The target was a secreted protein from Streptosporangiales, possibly a single domain of it. Its binding site spanned strands, short helical segments and loops, mixing charged side chains with small hydrophobic patches and exposed backbone.

Target sequence: MVRSGVTLLAVLLLLSGTPQPAGTSRTFEDDAAQAVRTWRTSGAAQRWDDGLLPLGELSAMPPKVLRRIERDEEFGWKVAGPLPATPADAQVRWDDGTTRRVPVIGARQAMLEHSPWEGGDSGHADDESHHLTGATFTTMRLRTLRGMATVPAWRLRFSDLPGTIDQVAVDWDALGRLGDLVGEHVGGGGVSGFEALDERTLLVRYGYGACGHEPLDVRVRVSEHSDVVVLGTDVPDQGGGMCAGVGMSGEGVVGLEQPLGNRVVLSAGSGLPVLCGRMPVAC

Starting minibinder, 64 residues: MVEVWVKVENLKKKYTEDILFDEDGTLENLDYKKVEKKVYRYLKTLYSGFKKKDFKLYIFAEEE

This is the structural model for those sequences.
């Protein structure tokens, strides 16, 4: 039985001001230092530097196929025809003319990346599952951190869809996903986004929980390094006791000692890059 | 324009993170399923073996 594990309507109940044990020493400075160490040593910096990080949709399909799929909460499917052999690798080509050979996944695995509810996982009976009847190895366009690229893809054919689903075939697990690489980093207050107002000035957006409706005096913190800038927030202690929290957002302006340049911006909370702009998957 | 804040609780790793972005339209017409799908697409780019059940989402929104 597969369930989305999320309700759309929830009140943030995180408690700020919860007493900390004596000797707790996690400060922004500690969180930032850990984020920098993890970034430099986990392989995440190298993944960022190679620029083959997706910033756009990994699937492409005609609108009529998308509308059909959106009728289902979970798209149940099964393999019902022969699938081609998987190439060992394939080429990524950026618009600037550079190329890279990358490991690729098979057609079945590409469909699992699109929809992990193969077979009975969706709760559908076999006769109600969509039938993947064939696949063609091809390419598709993908926005990456390094710019637009032509990447390996599977064109997936279903007996009951009015078109195909193209899915990026790059083996992201083999390359390393940023969330896996930064691993178990868990810091305090983080940030959700930023914009550069000029070369040394950032507008930083963040969220926090509050016991009432009154905004707290949240401070944005900065730790600058030669290769990264870490941002975080200090949320004031709201006093003792438990409360029903209210989700709040805010923004602050910070100045850098050096121009941002090509340095990655990390959140102290997650240790992950803070994406520019206001989109979780694209900038 | 609607400002959307999503608190993402990673149930396996026991931590949370915030994702903040804008959606076109009005608060009254906000499509929460579309927001949810955007967040899941993002999480899939970060983590191998992504499953919806490993995350709990709290979605908050307000007019800008």
């Amino acid at each position: 039985m597969v369930r989305s594990g999320v309700t759309l309507l929830a009140v943030l109940l995180l408690l700020s001001g919860t007493p900390q044990p004596a000797g707790t020493s996690r400060t922004f400075e500690d969180d930032a230092a850990q984020a920098v160490r993890t970034w430099r040593t986990s392989g995440a910096a190298q993944r960022w530097d190679d620029g083959l990080l997706p910033l756009g949709e990994l699937s492409a399909m005609p609108p009529k196929v998308l509308r059909r799929i959106e009728r289902d909460e979970e798209f149940g499917w099964k393999v019902a025809g022969p699938l081609p052999a998987t190439p060992a690798d394939a080429q990524v080509r950026w618009d600037d003319g550079t190329t890279r050979r990358v490991p690729v996944i098979g057609a079945r695995q590409a469909m699992l990346e699109h929809s992990p509810w193969e077979g009975g996982d969706s709760g559908h009976a076999d006769d109600e599952s969509h039938h993947l009847t064939g696949a063609t190895f091809t390419t598709m366009r993908l926005r990456t951190l390094r710019g637009m690229a032509t990447v390996p893809a599977w064109r997936l054919r279903f007996s009951d869809l009015p078109g195909t689903i193209d899915q990026v075939a790059v083996d992201w697990d083999a390359l390393g996903r940023l969330g896996d690489l930064v691993g178990e980093h868990v810091g305090g207050g983080g940030v959700s986004g930023f914009e550069a107002l000029d070369e040394r000035t950032l507008l930083v957006r963040y969220g926090y929980g509050a016991c009432g409706h009154e905004p707290l005096d949240v401070r944005v913190r900065v730790s600058e390094h030669s290769d990264v800038v870490v941002l975080g927030t200090d949320v004031p202690d709201q006093g003792g006791g438990m409360c029903a929290g209210v989700g709040m957002s805010g923004e602050g302006v910070v100045g850098l000692e050096q121009p941002l340049g090509n340095r990655v911006v990390l959140s102290a909370g997650s240790g992950l890059p803070v994406l520019c702009g206001r989109m979780p998957v694209a900038c | 324009m609607v400002e959307v804040w999503v608190k993402v609780e990673n149930l396996k790793k026991k931590y949370t993170e915030d994702i903040l972005f804008d959606e076109d339209g009005t608060l009254e017409n906000l499509d929460y399923k579309k927001v949810e799908k955007k967040v899941y697409r993002y999480l899939k780019t970060l983590y191998s073996g992504f499953k919806k059940k490993d995350f709990k989402l709290y979605i908050f929104a307000e007019e800008e």

All structures and binding outcomes described here were predicted computationally, and none was measured.

In the starting model, Trp5 on the binder's first strand lay against target Gly207, Tyr208, Gly247 and Met248, while the second strand reached target Val186, Arg205, Arg278 and Pro280. The end of the binder's helix and the following loop formed hydrogen bonds with target Arg177, Gly179 and Asp180. Each variant was built from, and compared with, the best design so far, termed the template.

## Variant 1: Y40F

Y40F made predicted binding no different. Neither tyrosine nor phenylalanine at this helix position held a persistent contact with the target, suggesting that the hydroxyl was dispensable. The binder shifted and lost two salt bridges elsewhere without evident net cost. The starting design remained the template.

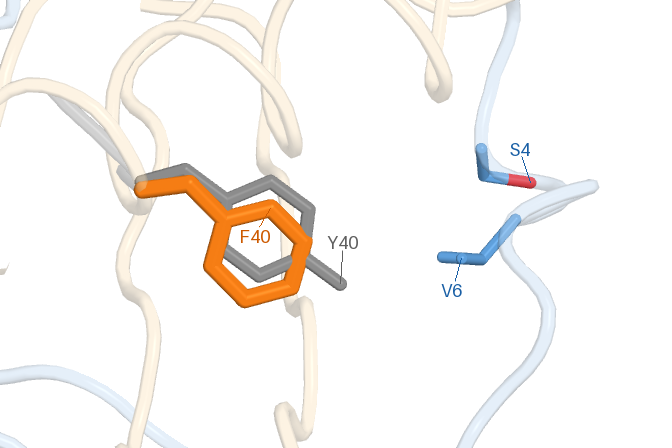
Y40F, with the old side chain in gray, the new one in orange, and target Ser4 and Val6 in blue. The close-ups each come from a single predicted structure, whose polar contacts are dashed; only those that persist from model to model count as bonds in the text.

## Variant 2: K37R/Y42K

The predicted affinity conferred by K37R/Y42K trailed that of the template. In the binder's helix, Arg37 gained a salt bridge to target Glu70, but Lys42 lost the contacts that tyrosine had made with target Pro280 and Val281, and the binder shifted. Removing a ring from this hydrophobic patch may have outweighed the new charge pair, although neither mutation was tested alone. Both were discarded.

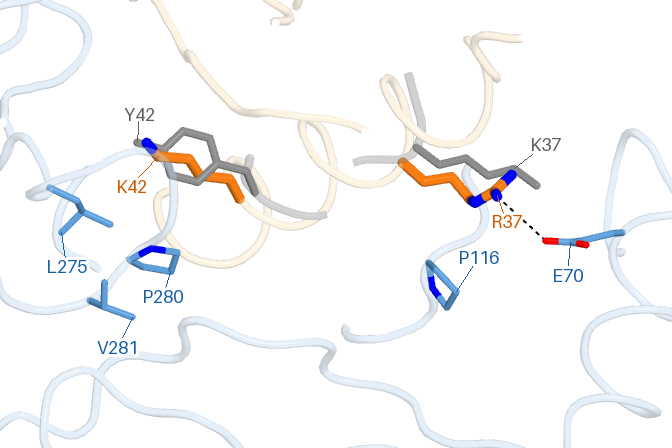
K37R/Y42K with target Glu70, Pro116, Leu275, Pro280 and Val281.

## Variant 3: K37T

For K37T, predicted affinity was essentially unaltered. Binder Lys37 had only grazed target Glu70, and threonine made a similarly faint contact with target Pro116 as the binder shifted. Neither side chain appeared to contribute much, and the template was retained.

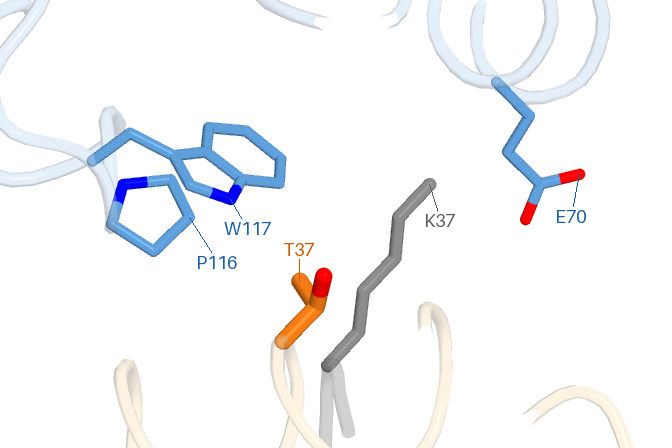
K37T with target Glu70, Pro116 and Trp117.

## Variant 4: K56E

The model indicated that K56E left the interface about as strong as before. This position on the binder's third strand had no lasting target partner with either charge, which probably explained why the reversal was tolerated despite some movement of the binder. It was not carried forward.

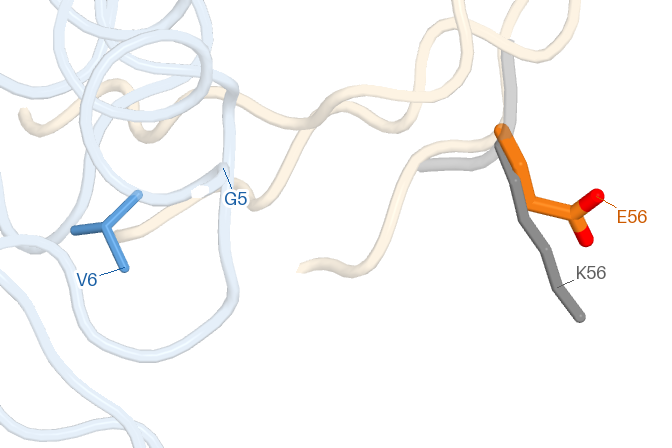
K56E with target Gly5 and Val6.

## Variant 5: K52Y/K53L

K52Y/K53L made predicted binding weaker. In the loop after the binder's helix, Tyr52 rested against target Trp117 as lysine had, while position 53 stayed unengaged. The binder shifted, separating its Tyr15 from target Val186 and its Lys44 from the backbone of target His114. The same losses had been tolerated with K37T, so the contacts did not explain the decline. The pair was discarded.

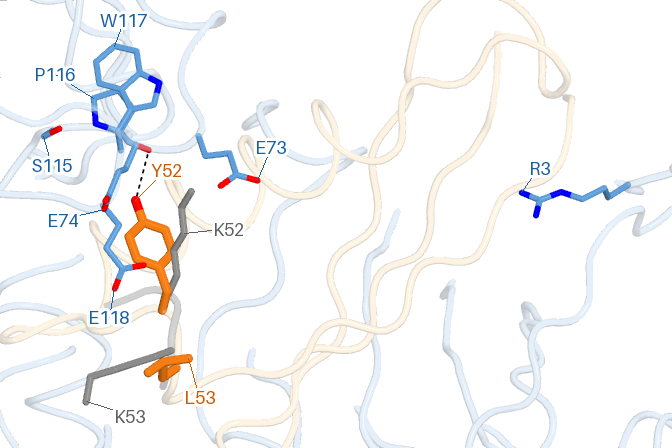
K52Y/K53L with nearby target residues, including Glu73, Trp117 and Glu118.

## Variant 6: Y15S

The predicted affinity conferred by Y15S exceeded that of the template. On the binder's second strand, Tyr15 had leaned on target Val186, whereas serine only brushed target His185. The binder repositioned, and its Leu20 gained a backbone-to-backbone hydrogen bond with target Met279. Binder Asp18 also met target Ser192, although that contact had appeared earlier without benefit. Removing the bulky ring may have let the strand settle more favorably. This variant became the template.

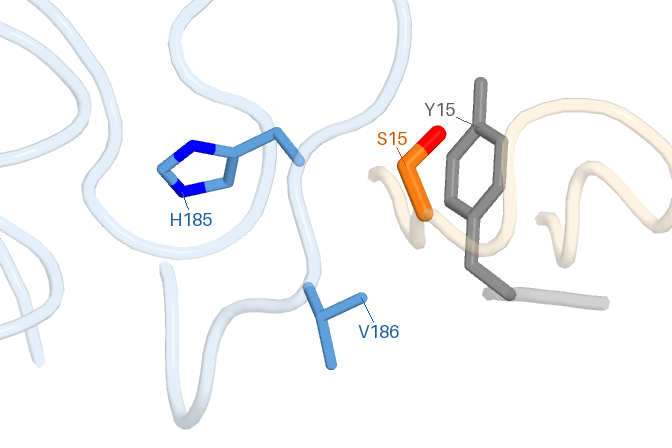
Y15S with target His185 and Val186.

## Variant 7: L46H

For L46H, predicted affinity was severely compromised. At the end of the binder's helix, histidine kept leucine's backbone hydrogen bonds to target Gly179 and Asp180. Elsewhere, packing was lost between binder Asp22 and target Arg278, and between binder Tyr42 and target Pro280. These changes hardly accounted for so large a decline, but a polar ring may have been poorly suited to the neighborhood of target Leu178 and Leu272. Leucine was retained.

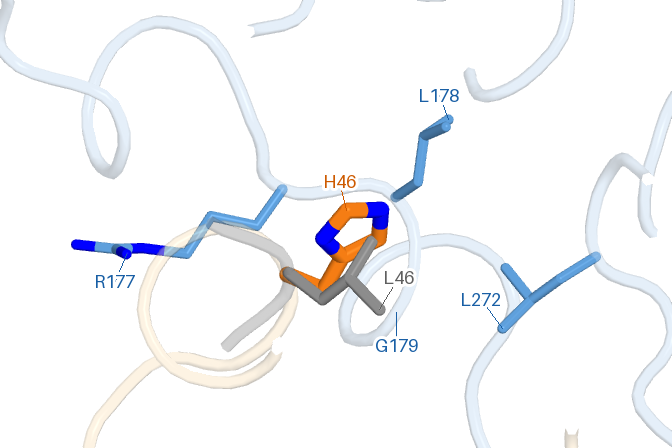
L46H with target Arg177, Leu178, Gly179 and Leu272.

## Variant 8: Y47Q

The model indicated that Y47Q greatly weakened the interface. Binder Tyr47, just past the helix, had covered target Gly179, whereas glutamine only skimmed target Arg177 and Asp180. Glycine leaves backbone exposed for a flat ring to lie on, and a flexible polar side chain was probably a poor substitute. Salt bridges from binder Glu3 and Glu64 to target Arg278 also disappeared. Tyrosine was retained.

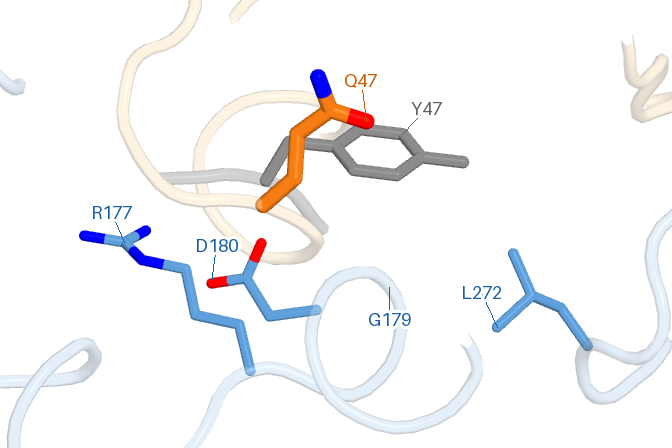
Y47Q with target Arg177, Gly179, Asp180 and Leu272.

## Variant 9: K52R

K52R made no appreciable difference to predicted binding. This binder loop residue exchanged its contact with target Trp117 for a salt bridge to target Glu118. Exposed salt bridges often yield little because water competes for both charges, so the trade may have been roughly even. The template was unchanged.

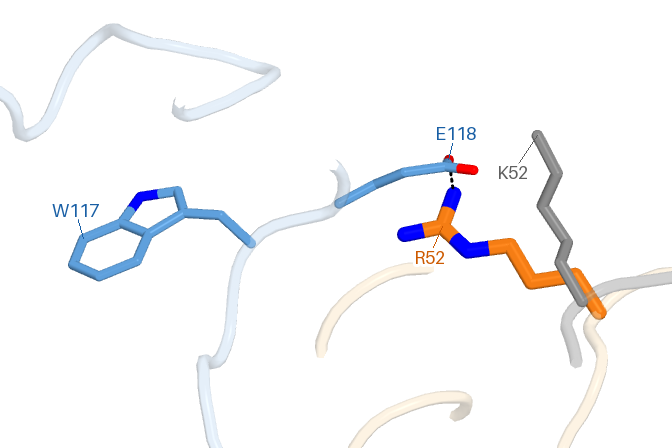
K52R with target Trp117 and Glu118.

## Variant 10: E62S

The computed affinity conferred by E62S roughly equaled that of the template. Glu62, on the binder's third strand, had made only marginal contact with target Ser249, and the shorter serine had no regular partner. Apparently little was at stake, and the mutation was not kept.

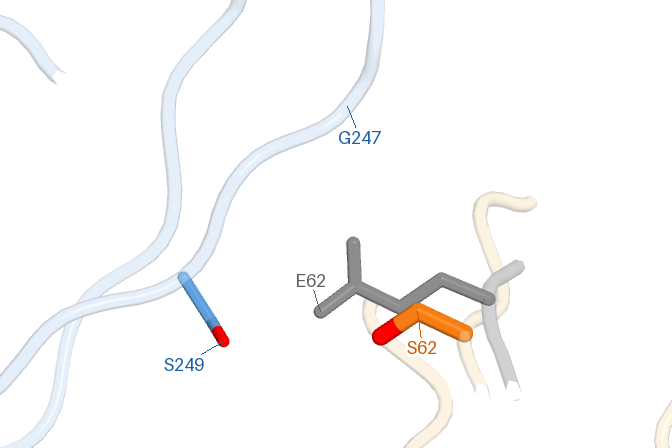
E62S with target Gly247 and Ser249.

## Variant 11: K33H

For K33H, expected affinity was about unaltered. Lys33 in the binder's helix had formed a salt bridge with target Glu73, which histidine scarcely reached. The same bridge had been lost without penalty with Y40F, suggesting that it was peripheral. The template was retained.

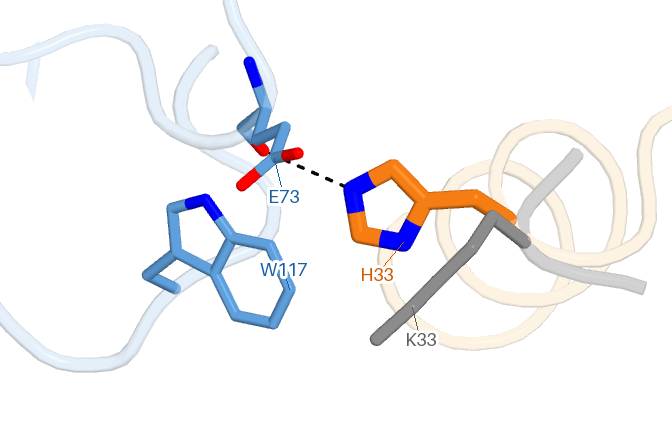
K33H with target Glu73 and Trp117.

## Variant 12: F21M

According to the model, F21M left the strength of the interface intact. On the binder's second strand, methionine nestled against target Met279 as phenylalanine had, implying that this contact did not require an aromatic ring. The mutation was not carried forward.

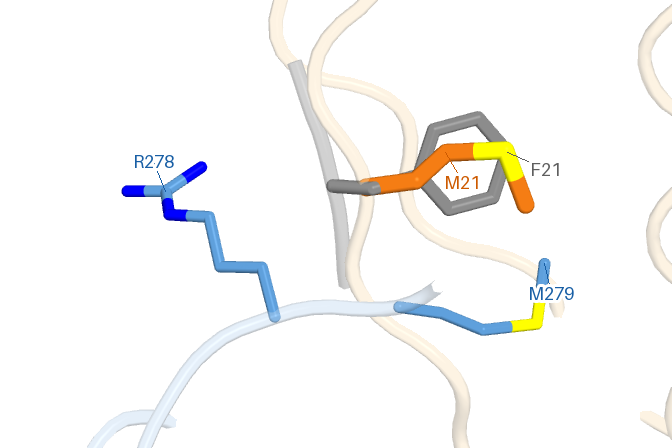
F21M with target Arg278 and Met279.

## Variant 13: K7H/E17L

K7H/E17L made predicted binding stronger. Position 7, on the binder's first strand, held no persistent target contact before or after. On its second strand, Glu17 had lightly met target Ser270 and Leu272, whereas leucine settled against the latter. Replacing a charge with a nonpolar side chain beside a target leucine was a plausible source of the gain, but the two mutations were not separated. Both entered the template.

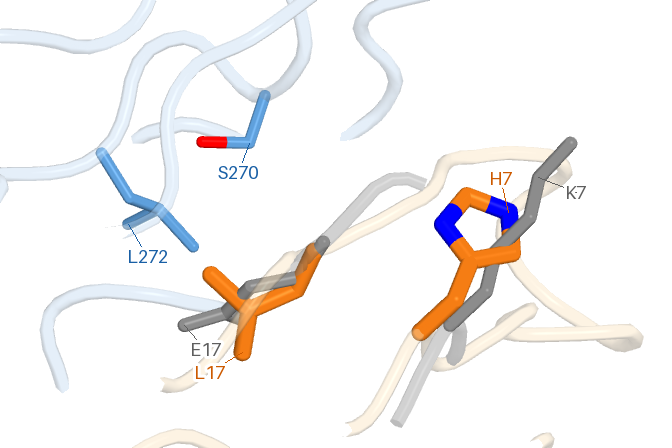
K7H/E17L with target Ser270 and Leu272.

## Variant 14: I19T/E62H

The predicted affinity conferred by I19T/E62H approximately matched that of the template. Thr19, on the binder's second strand, preserved isoleucine's contact with target Met279, perhaps because both are beta-branched. Binder position 62 gave up a hydrogen bond to target Ser249, present in this template, and instead lay against target Thr7. The effects could have been small or compensating, and neither mutation was kept.

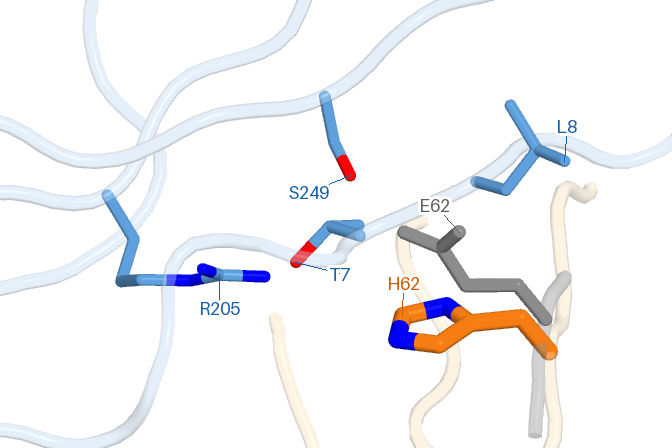
E62H with target Thr7, Leu8, Arg205 and Ser249.

## Variant 15: L20S

For L20S, predicted affinity was improved. Leu20, on the binder's second strand, had sat against target Ser192, Arg205 and Arg278, with a backbone hydrogen bond to target Met279. Serine instead formed side-chain hydrogen bonds to target Ser192 and Arg205 and paired its backbone with that of the former. Binder Asp18 also gained contact with target Gly190, and binder Tyr42 moved from target Met279 to target Leu275. A small hydroxyl-bearing residue probably suited these polar surroundings better than leucine. The mutation was adopted.

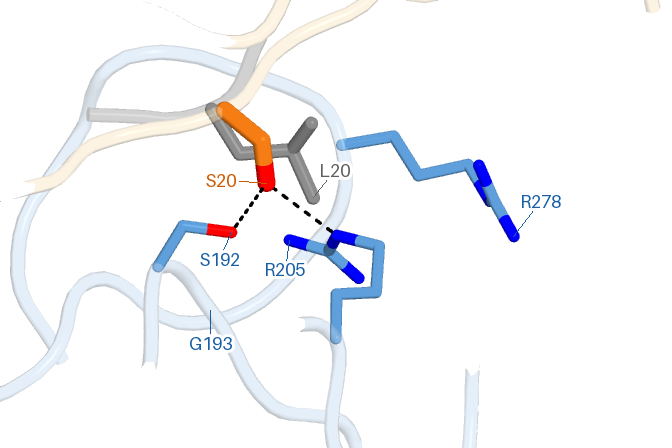
L20S with target Ser192, Gly193, Arg205 and Arg278.

## Final design and target preferences

The best design carried K7H/Y15S/E17L/L20S. It was predicted to bind far better than the starting design, and its interface was modelled with confidence.

Final sequence: MVEVWVHVENLKKKSTLDISFDEDGTLENLDYKKVEKKVYRYLKTLYSGFKKKDFKLYIFAEEE

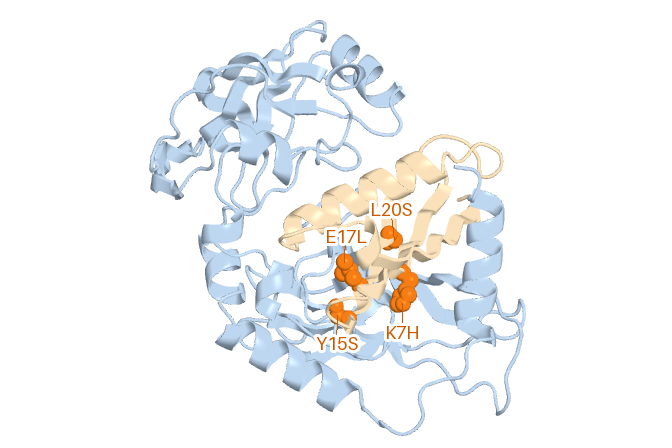
The final complex, with the target in pale blue, the binder in pale orange and the side chains that differ from the start as orange spheres.

The predictions favored keeping binder Leu46 and Tyr47, an aliphatic and an aromatic side chain, beside target Gly179. Polar replacements there caused the largest losses. Binder Trp5, against target Gly207, Tyr208, Gly247 and Met248, and binder Ser48, hydrogen-bonded to target Asp180, also featured in the final interface but were never varied.

Along the binder's second strand, the predictions favored a small residue at position 15 and a small hydrogen-bonding one at 20, facing target Ser192 and Arg205. Leucine at 17, against target Leu272, was favored in combination with binder His7, and either hydrophobic residue tried at 21 was acceptable.

Single changes at binder positions 33, 37, 40, 52, 56 and 62 offered no predicted gain, even when they added a salt bridge. The changes to avoid were polar substitutions at binder positions 46 and 47 and, with the responsible mutation unresolved, the pairs K37R/Y42K and K52Y/K53L.